Designing a minibinder against TusC/DsrF

How can a small protein grip a surface where an exposed strand edge calls for backbone hydrogen bonds, nearby hydrophobic side chains call for burial, and charges line the rim? That was the problem posed by this site on the sulfur relay protein TusC/DsrF from Tolumonas. Every structure and every effect on binding described here was computed rather than measured.

The target sequence: MNQIAFIFRQPPYGNACGREGLDALLATSAYSENLAAFFMDDGVYQLLSHQQPTGILAKDHSAMFRLCALYDIEHLYVSEKALIERNIDPTQLLMPVIVLTADAFYHMLSAYPVKLMF

The starting binder, 74 residues long: GPAGRPPLRILASIDSPEDRADLRRLYRIFTRRFPDARVEAHLVPEEELDEESRRQASGEPLSRNTILLTFRRR

Co-folded model of the target and the binder:
Amino acid sequence: MNQIAFIFRQPPYGNACGREGLDALLATSAYSENLAAFFMDDGVYQLLSHQQPTGILAKDHSAMFRLCALYDIEHLYVSEKALIERNIDPTQLLMPVIVLTADAFYHMLSAYPVKLMF
Amino acid sequence: GPAGRPPLRILASIDSPEDRADLRRLYRIFTRRFPDARVEAHLVPEEELDEESRRQASGEPLSRNTILLTFRRR
Repeated sequence: MNQIAFIFRQPPYGNACGREGLDALLATSAYSENLAAFFMDDGVYQLLSHQQPTGILAKDHSAMFRLCALYDIEHLYVSEKALIERNIDPTQLLMPVIVLTADAFYHMLSAYPVKLMF
Repeated sequence: GPAGRPPLRILASIDSPEDRADLRRLYRIFTRRFPDARVEAHLVPEEELDEESRRQASGEPLSRNTILLTFRRR
């Protein structure tokens, strides 16, 4: 398969887009090594711990993204612009990622002719 | 399926004829992984991909189990 980008733009709460995107990424990894995940906009929240102590039992959604390491998916790109706009320190991300400036993020994404957006 | 379940949608942009083979493989993978979802493909120019993503998300009050594969024309 050609290089395939999995783009995460929505937060983990209120919908299943992140879980569905991760399922699609992991399923595809059985057939290709040319995969990357791109986290932009609210998609960066997929990589934070989501413990909700009051009134809601929340599963640790970010633990699911740690499965990427078990599947040898190493190209996880995060928009620095998205982190800065949301006041997120990169050390708060629960797994190894590659943080890119806005320009570098766009250029890296342009190298992936197949783009799946979640 | 025939019970009115909404389609699983994923927007995709594909640049070349070789990418059509990748679409067929992705379709097979996703229909096996998401057996309760209908996979649909929509052609979206790359420059419109952000706007199309917002439109799809904003109009989905019940479920997001649709896969939309979007091909960019050359």

In the starting model, the binder's first strand paired with the target's backbone at K115 and M117, while its first helix lay against the target helix bearing A24, A27 and Y31. Each round mutated the incumbent, the best design so far. Mutated positions always belong to the binder.

Round 1 changed I to M at position 10, which rested on target L116 and F118, and I to F at position 29, which lay against target A27, T28 and Y31. Predicted affinity fell, and no reliable binding pose emerged. Either replacement may have fitted poorly, but their effects could not be separated.

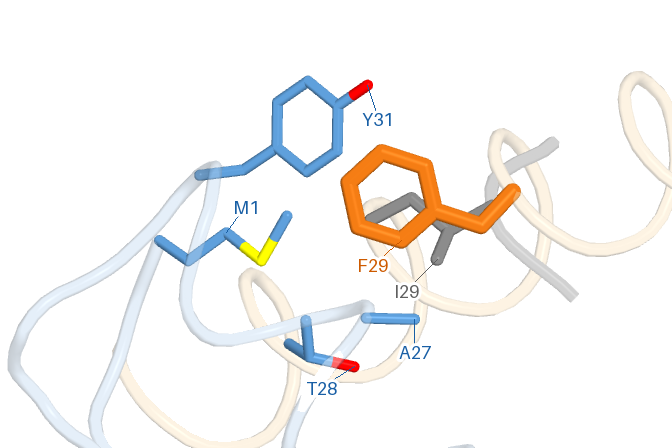
I to F at position 29, overlaid on the incumbent's pose, with the old side chain gray, the new one orange, and target A27, T28 and Y31 blue. Throughout, dashed lines are the polar contacts of just the one model drawn; the discussion ignores those that don't recur across predictions.

Round 2 tried I to L at position 10, against target L116 and F118, with R to Q at position 64, a loop site without a steady partner. The pair came out behind in the prediction. Its placement was uncertain, leaving the cause open.

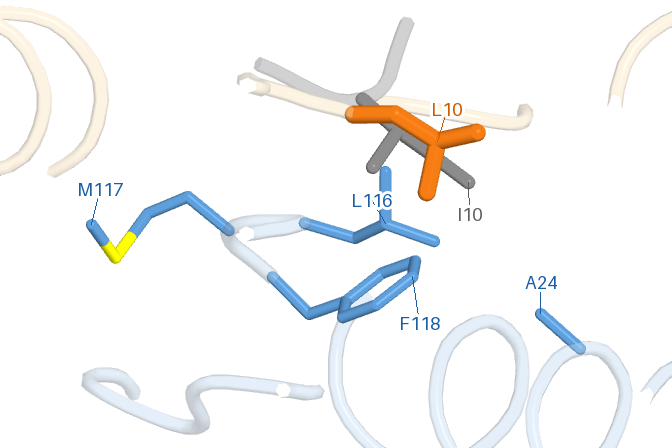
I to L at position 10, near target L116 and F118.

Round 3 changed I to L at position 14, a strand residue touching target V114. The result was a predicted loss, with no dependable pose. Since these residues are isomers, this version of the binder was perhaps sensitive to shape alone.

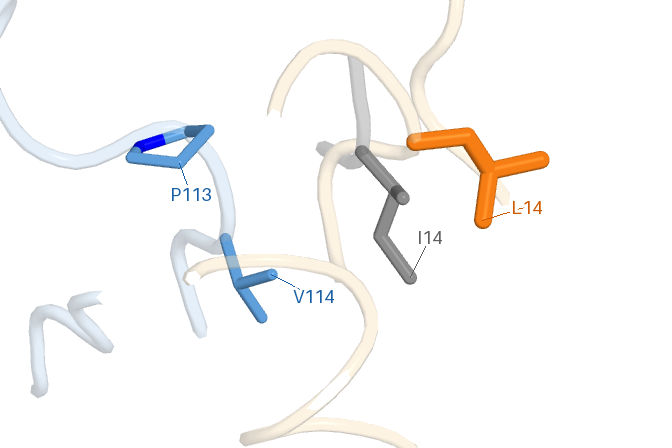
I to L at position 14, overlaid beside target P113 and V114.

Round 4 changed S to A at position 53 and Q to R at position 56 in the second helix, plus R to P at position 64. None had steady target contacts. The modelled interface deteriorated, and the pose became uncertain. Proline restricts the backbone and might have disturbed the loop, but it was not tested alone.

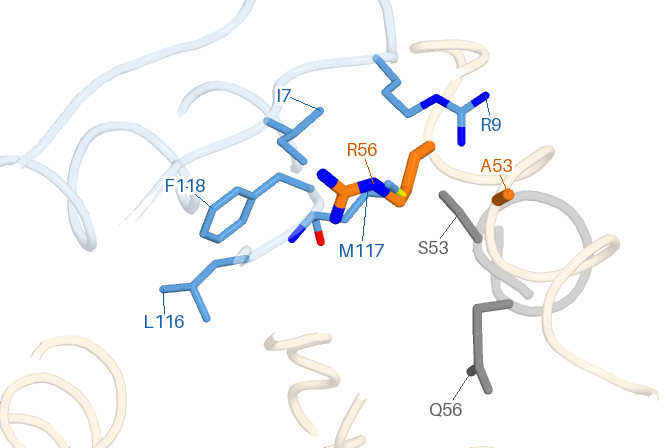
Q to R at position 56 and S to A at position 53, overlaid near target R9 and M117.

Round 5 combined A to S at position 12, which grazed target K115 and L116, with D to N at position 50, which had no regular partner. Predicted affinity fell, and there was no trustworthy pose to explain why.

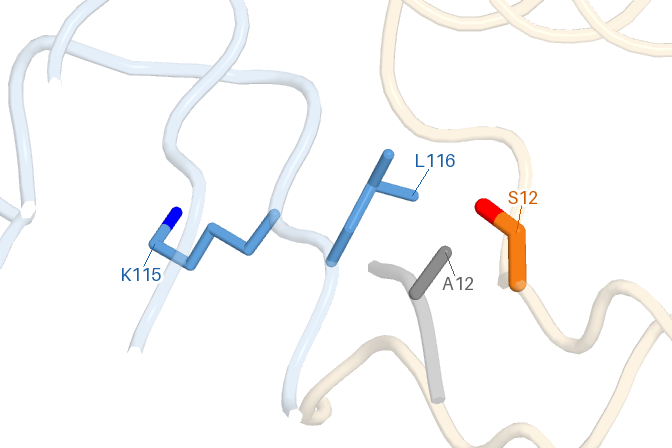
A to S at position 12, overlaid beside target K115 and L116.

Round 6 changed L to G at position 11, E to W at position 46 and L to E at position 49. Binder L11 paired backbones with target M117, binder L49 leaned on that methionine, and binder E46 formed a salt bridge with target K115. The variant came out behind in the prediction and could not be placed reliably. Glycine may have loosened the strand, and tryptophan could not supply the lost charge.

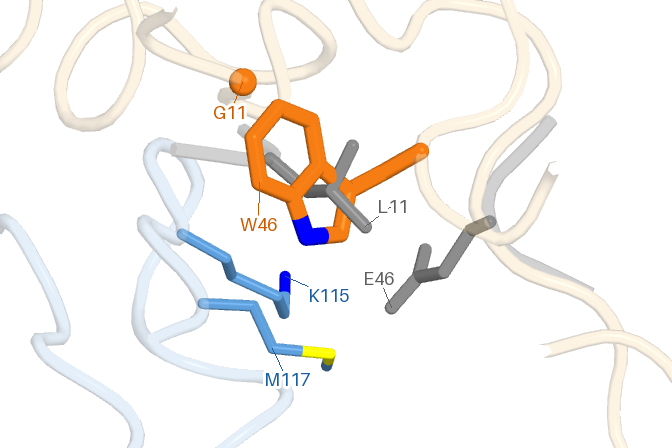
L to G at position 11 and E to W at position 46, overlaid near target K115 and M117.

Round 7 changed only I to V at position 10, over target L116 and F118. This brought a predicted loss and an unsettled pose. The interface, as it then stood, may have had little packing to spare.

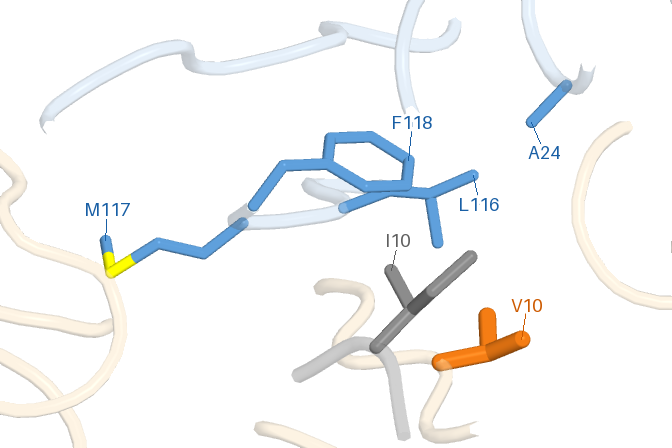
I to V at position 10, overlaid against target L116 and F118.

Round 8 changed S to D at position 13, R to L at position 32 and R to A at position 33. The old residues respectively paired with target K115, hydrogen-bonded to target Y31 and formed a salt bridge with target D23. The modelled interface deteriorated, leaving no convincing pose. Removing the arginines' polar groups may have contributed, as may aspartate's dislike of strands.

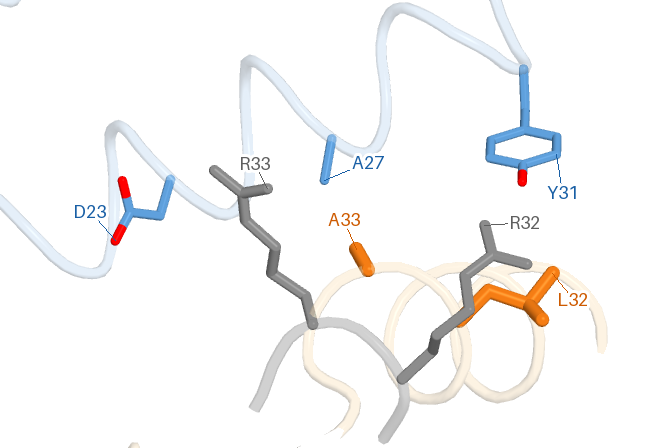
R to A at position 33 and R to L at position 32, near target D23, A27 and Y31.

Round 9 changed E to L at position 18, D to V at position 22 and D to M at position 50. Binder E18 grazed target N2, binder D22 touched target M1 and hydrogen-bonded to the N2 backbone, and binder D50 had no steady partner. Predicted affinity fell, with the pose unresolved. Valine's inability to make that hydrogen bond was one possible cause.

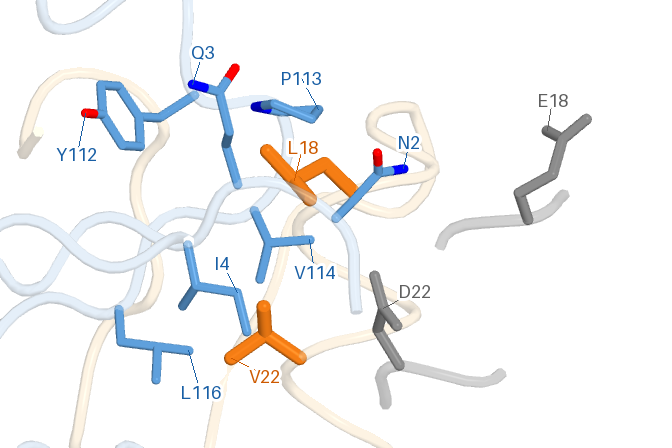
D to V at position 22 and E to L at position 18, overlaid near target N2 and V114.

Round 10 changed D to M at position 19, which hydrogen-bonded to target N2 and touched V114, and L to I at position 49, beside target M117. A predicted loss followed, without a secure pose. Again, giving up a polar partner for target N2 may have mattered.

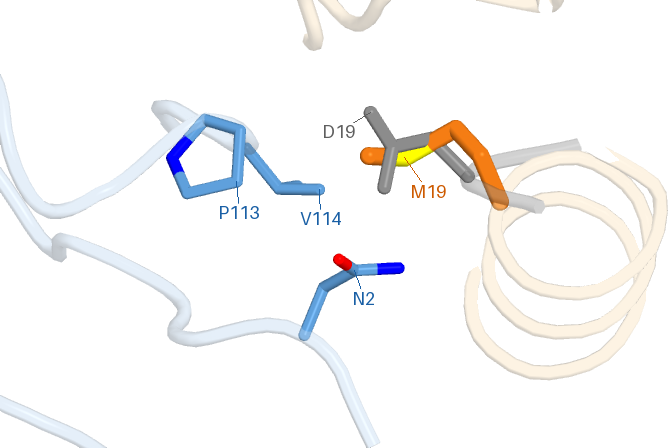
D to M at position 19, near target N2, P113 and V114.

Round 11 tried A to L at position 12, which only brushed target K115 and L116. It came out behind in the prediction, with no clear placement. Since serine had also appeared in a losing variant, a small nonpolar residue may have suited this spot best.

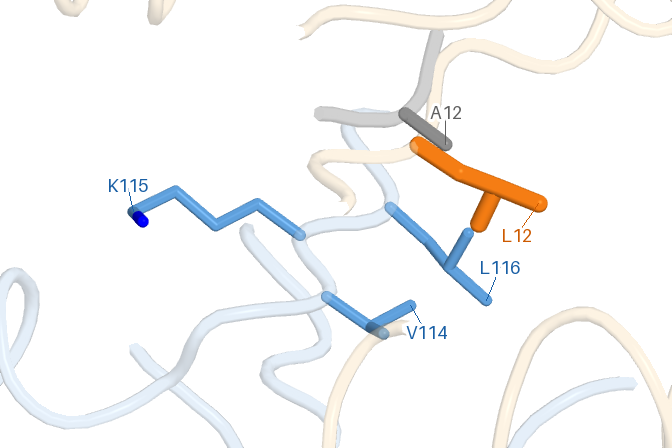
A to L at position 12, overlaid beside target V114, K115 and L116.

Round 12, still working from the starting design, changed R to L at position 25, against target M1, and F to W at position 30, against target A24 and L116. Predicted affinity rose, and this became the incumbent. The leucine kept the M1 contact. The tryptophan kept the old packing and added hydrogen bonding to target T28 and the A24 backbone, although binder R33 lost its salt bridge. An indole offers both a nonpolar face and an NH donor, which plausibly suited this partly polar pocket, though the leucine may have helped too.

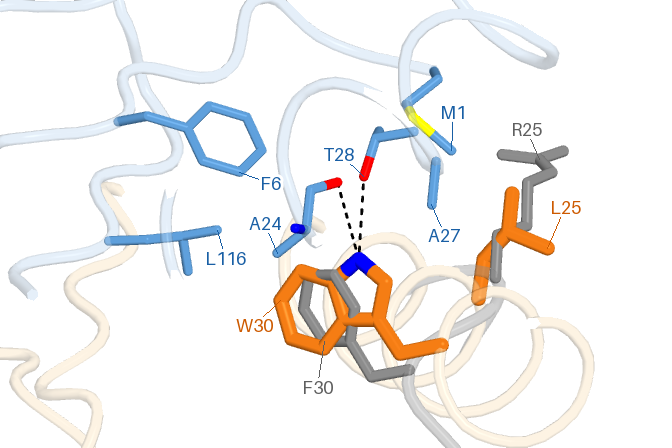
F to W at position 30 and R to L at position 25, with target M1, A24, T28 and L116.

Round 13 changed E to I at position 60, a loop residue that touched and hydrogen-bonded to target Y106. The modelled interface improved, and the mutation was kept. Isoleucine settled against target I7, M40 and M117, while binder Q56 gained a hydrogen bond to the M117 backbone and binder P61 reached target L109. Covering this hydrophobic patch was probably worth more than the old polar contact.

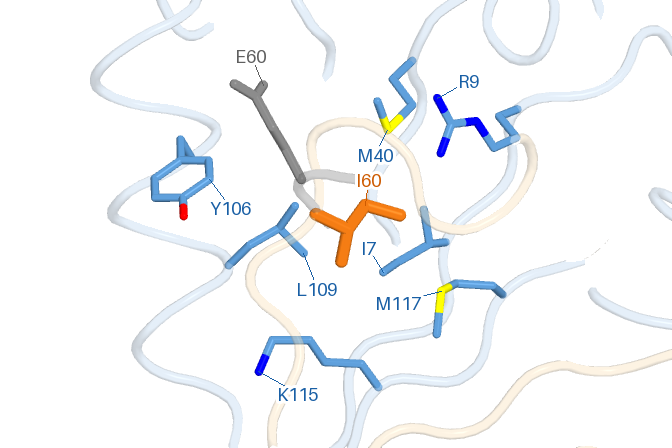
E to I at position 60, among target I7, M40, Y106 and M117.

Round 14 changed G to F at position 59, which skimmed target Y106. The predicted loss was large. Phenylalanine lay against target R9, but hydrogen bonds from binder Q56 to target M117 and from binder S58 to target R9 disappeared. The loop probably needed glycine's flexibility or small size to seat its neighbours.

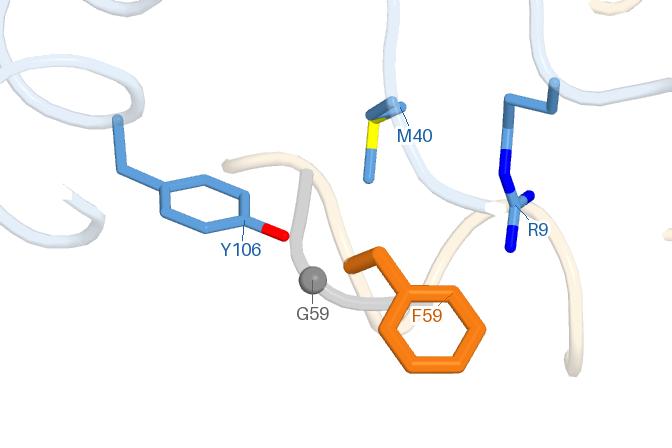
G to F at position 59, near target R9, M40 and Y106.

Round 15 tried L to W at position 11, which met target M117 through both backbone and side chain. Predicted affinity fell sharply. Tryptophan preserved those contacts, but binder Q56 lost its hydrogen bond to M117, binder L62 left that methionine, and binder L8 left target C17. The large ring may have crowded out its neighbours.

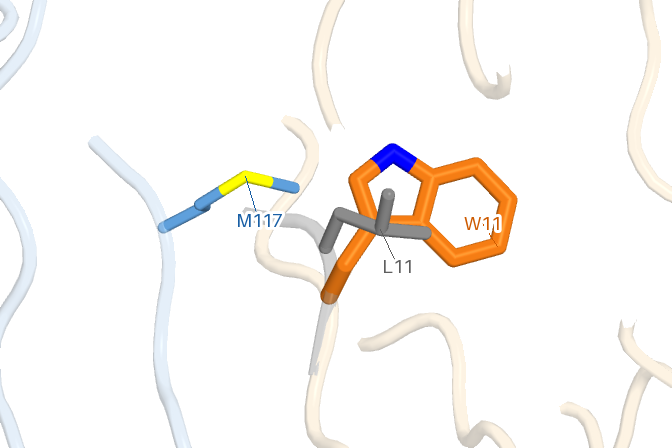
L to W at position 11, beside target M117.

Round 16 combined I to V at position 10, on target L116 and F118, I to L at position 14, on target V114, and A to Y at position 37, which had no steady contact. The variant came out ahead in the prediction, and all three were carried forward. Valine and leucine kept the same partners, while tyrosine only grazed target E20. Binder R33 regained its salt bridge to target D23, although binder F71 and R73 lost contacts with E20. Each of the first two mutations had lost alone in the starting design, so their effects apparently depended on the tyrosine or on the earlier gains. The contacts did not settle which.

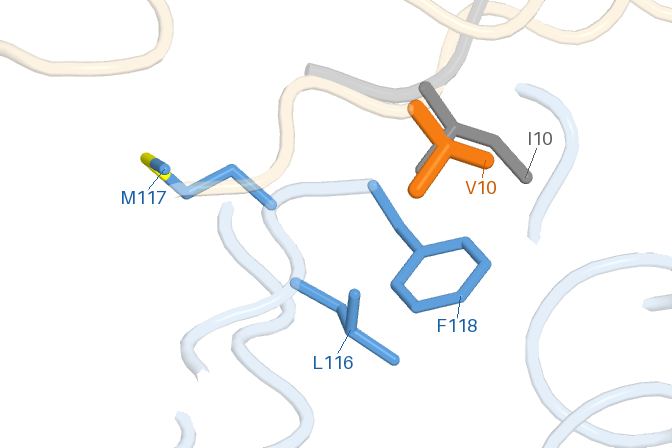
I to V at position 10, with target L116, M117 and F118.

Round 17 changed L to K at position 8, D to E at position 19 and R to K at position 55. The leucine touched target C17 and E20, the aspartate engaged target N2 and V114, and the arginine brushed target R9. Predicted affinity was essentially unchanged, so the incumbent stayed. Binder K8 scarcely reached E20, binder E19 traded the N2 hydrogen bond for packing on target P113, and binder K55 made a backbone hydrogen bond to R9. Gains and losses may have cancelled.

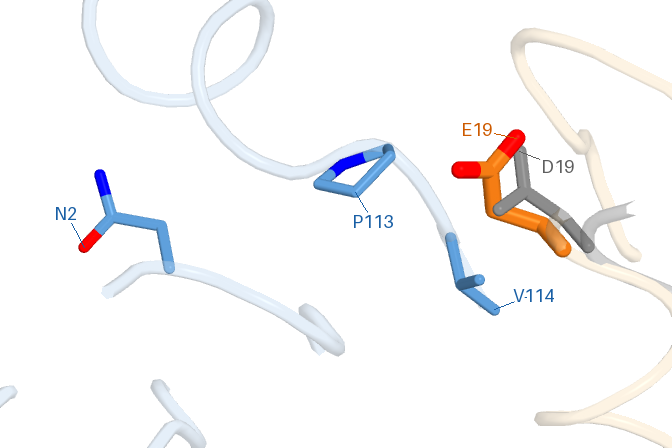
D to E at position 19, near target N2, P113 and V114.

Round 18 changed Q to L at position 56, which hydrogen-bonded to target R9 and M117, and T to V at position 70, which had no steady partner. The modelled interface deteriorated badly. Leucine kept the backbone bond to R9 and packed against target R9 and Q10, but lacked the amide that had engaged the M117 backbone. That was a likely cause, though the valine, still off the interface, could have affected the fold.

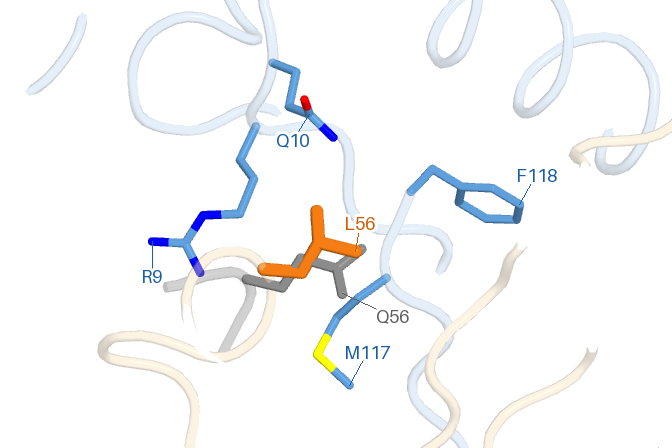
Q to L at position 56, near target R9, Q10 and M117.

Round 19 changed L to K at position 11, on target M117, and L to Q at position 26, nestled among target M1, I4, T28 and L116. The variant came out far behind in the prediction, with no credible pose. Burying charged or polar groups against these largely nonpolar surfaces was probably costly.

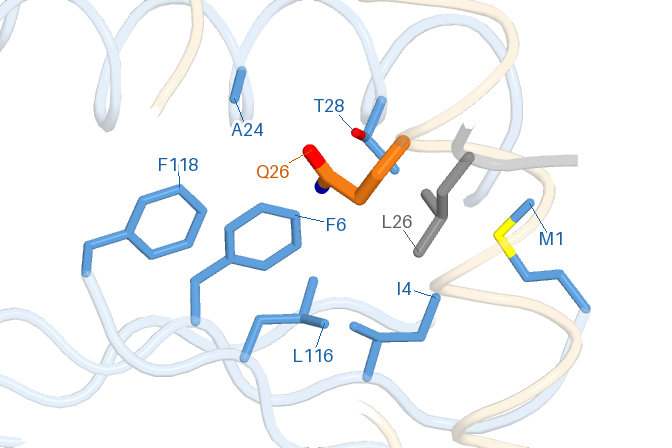
L to Q at position 26, overlaid among target M1, I4, T28 and L116.

The best design was therefore that of round 16, far ahead of the start in the prediction. Its new residues were V10, L14, L25, W30, Y37 and I60.

Its sequence: GPAGRPPLRVLASLDSPEDRADLRLLYRIWTRRFPDYRVEAHLVPEEELDEESRRQASGIPLSRNTILLTFRRR

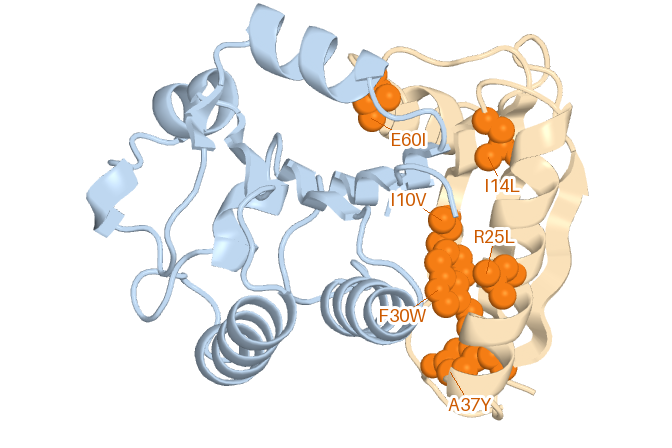
The whole final complex, with the target pale blue, the binder pale orange, and side chains that differ from the start as orange spheres.

What, then, did this target want? The predictions favored a binder strand paired with target K115 and M117, carrying medium aliphatic side chains at positions 10, 11 and 14 and alanine at 12. On the binder's first helix, they favored nonpolar residues at 25, 26 and 29, and a tryptophan at 30 that could both pack and hydrogen-bond to target T28. In the loop, they favored a hydrophobic residue at 60 covering target I7, M40 and M117. Polar groups framed this core in the model, with binder D19 and D22 meeting target N2, binder R33 meeting target D23, and binder Q56 reaching the target's M117 backbone. The predictions argued against bulky aromatics at binder positions 11 and 59 and, less directly because the mutations came in groups, against putting polar residues into the hydrophobic core or stripping away the hydrogen bonds around it.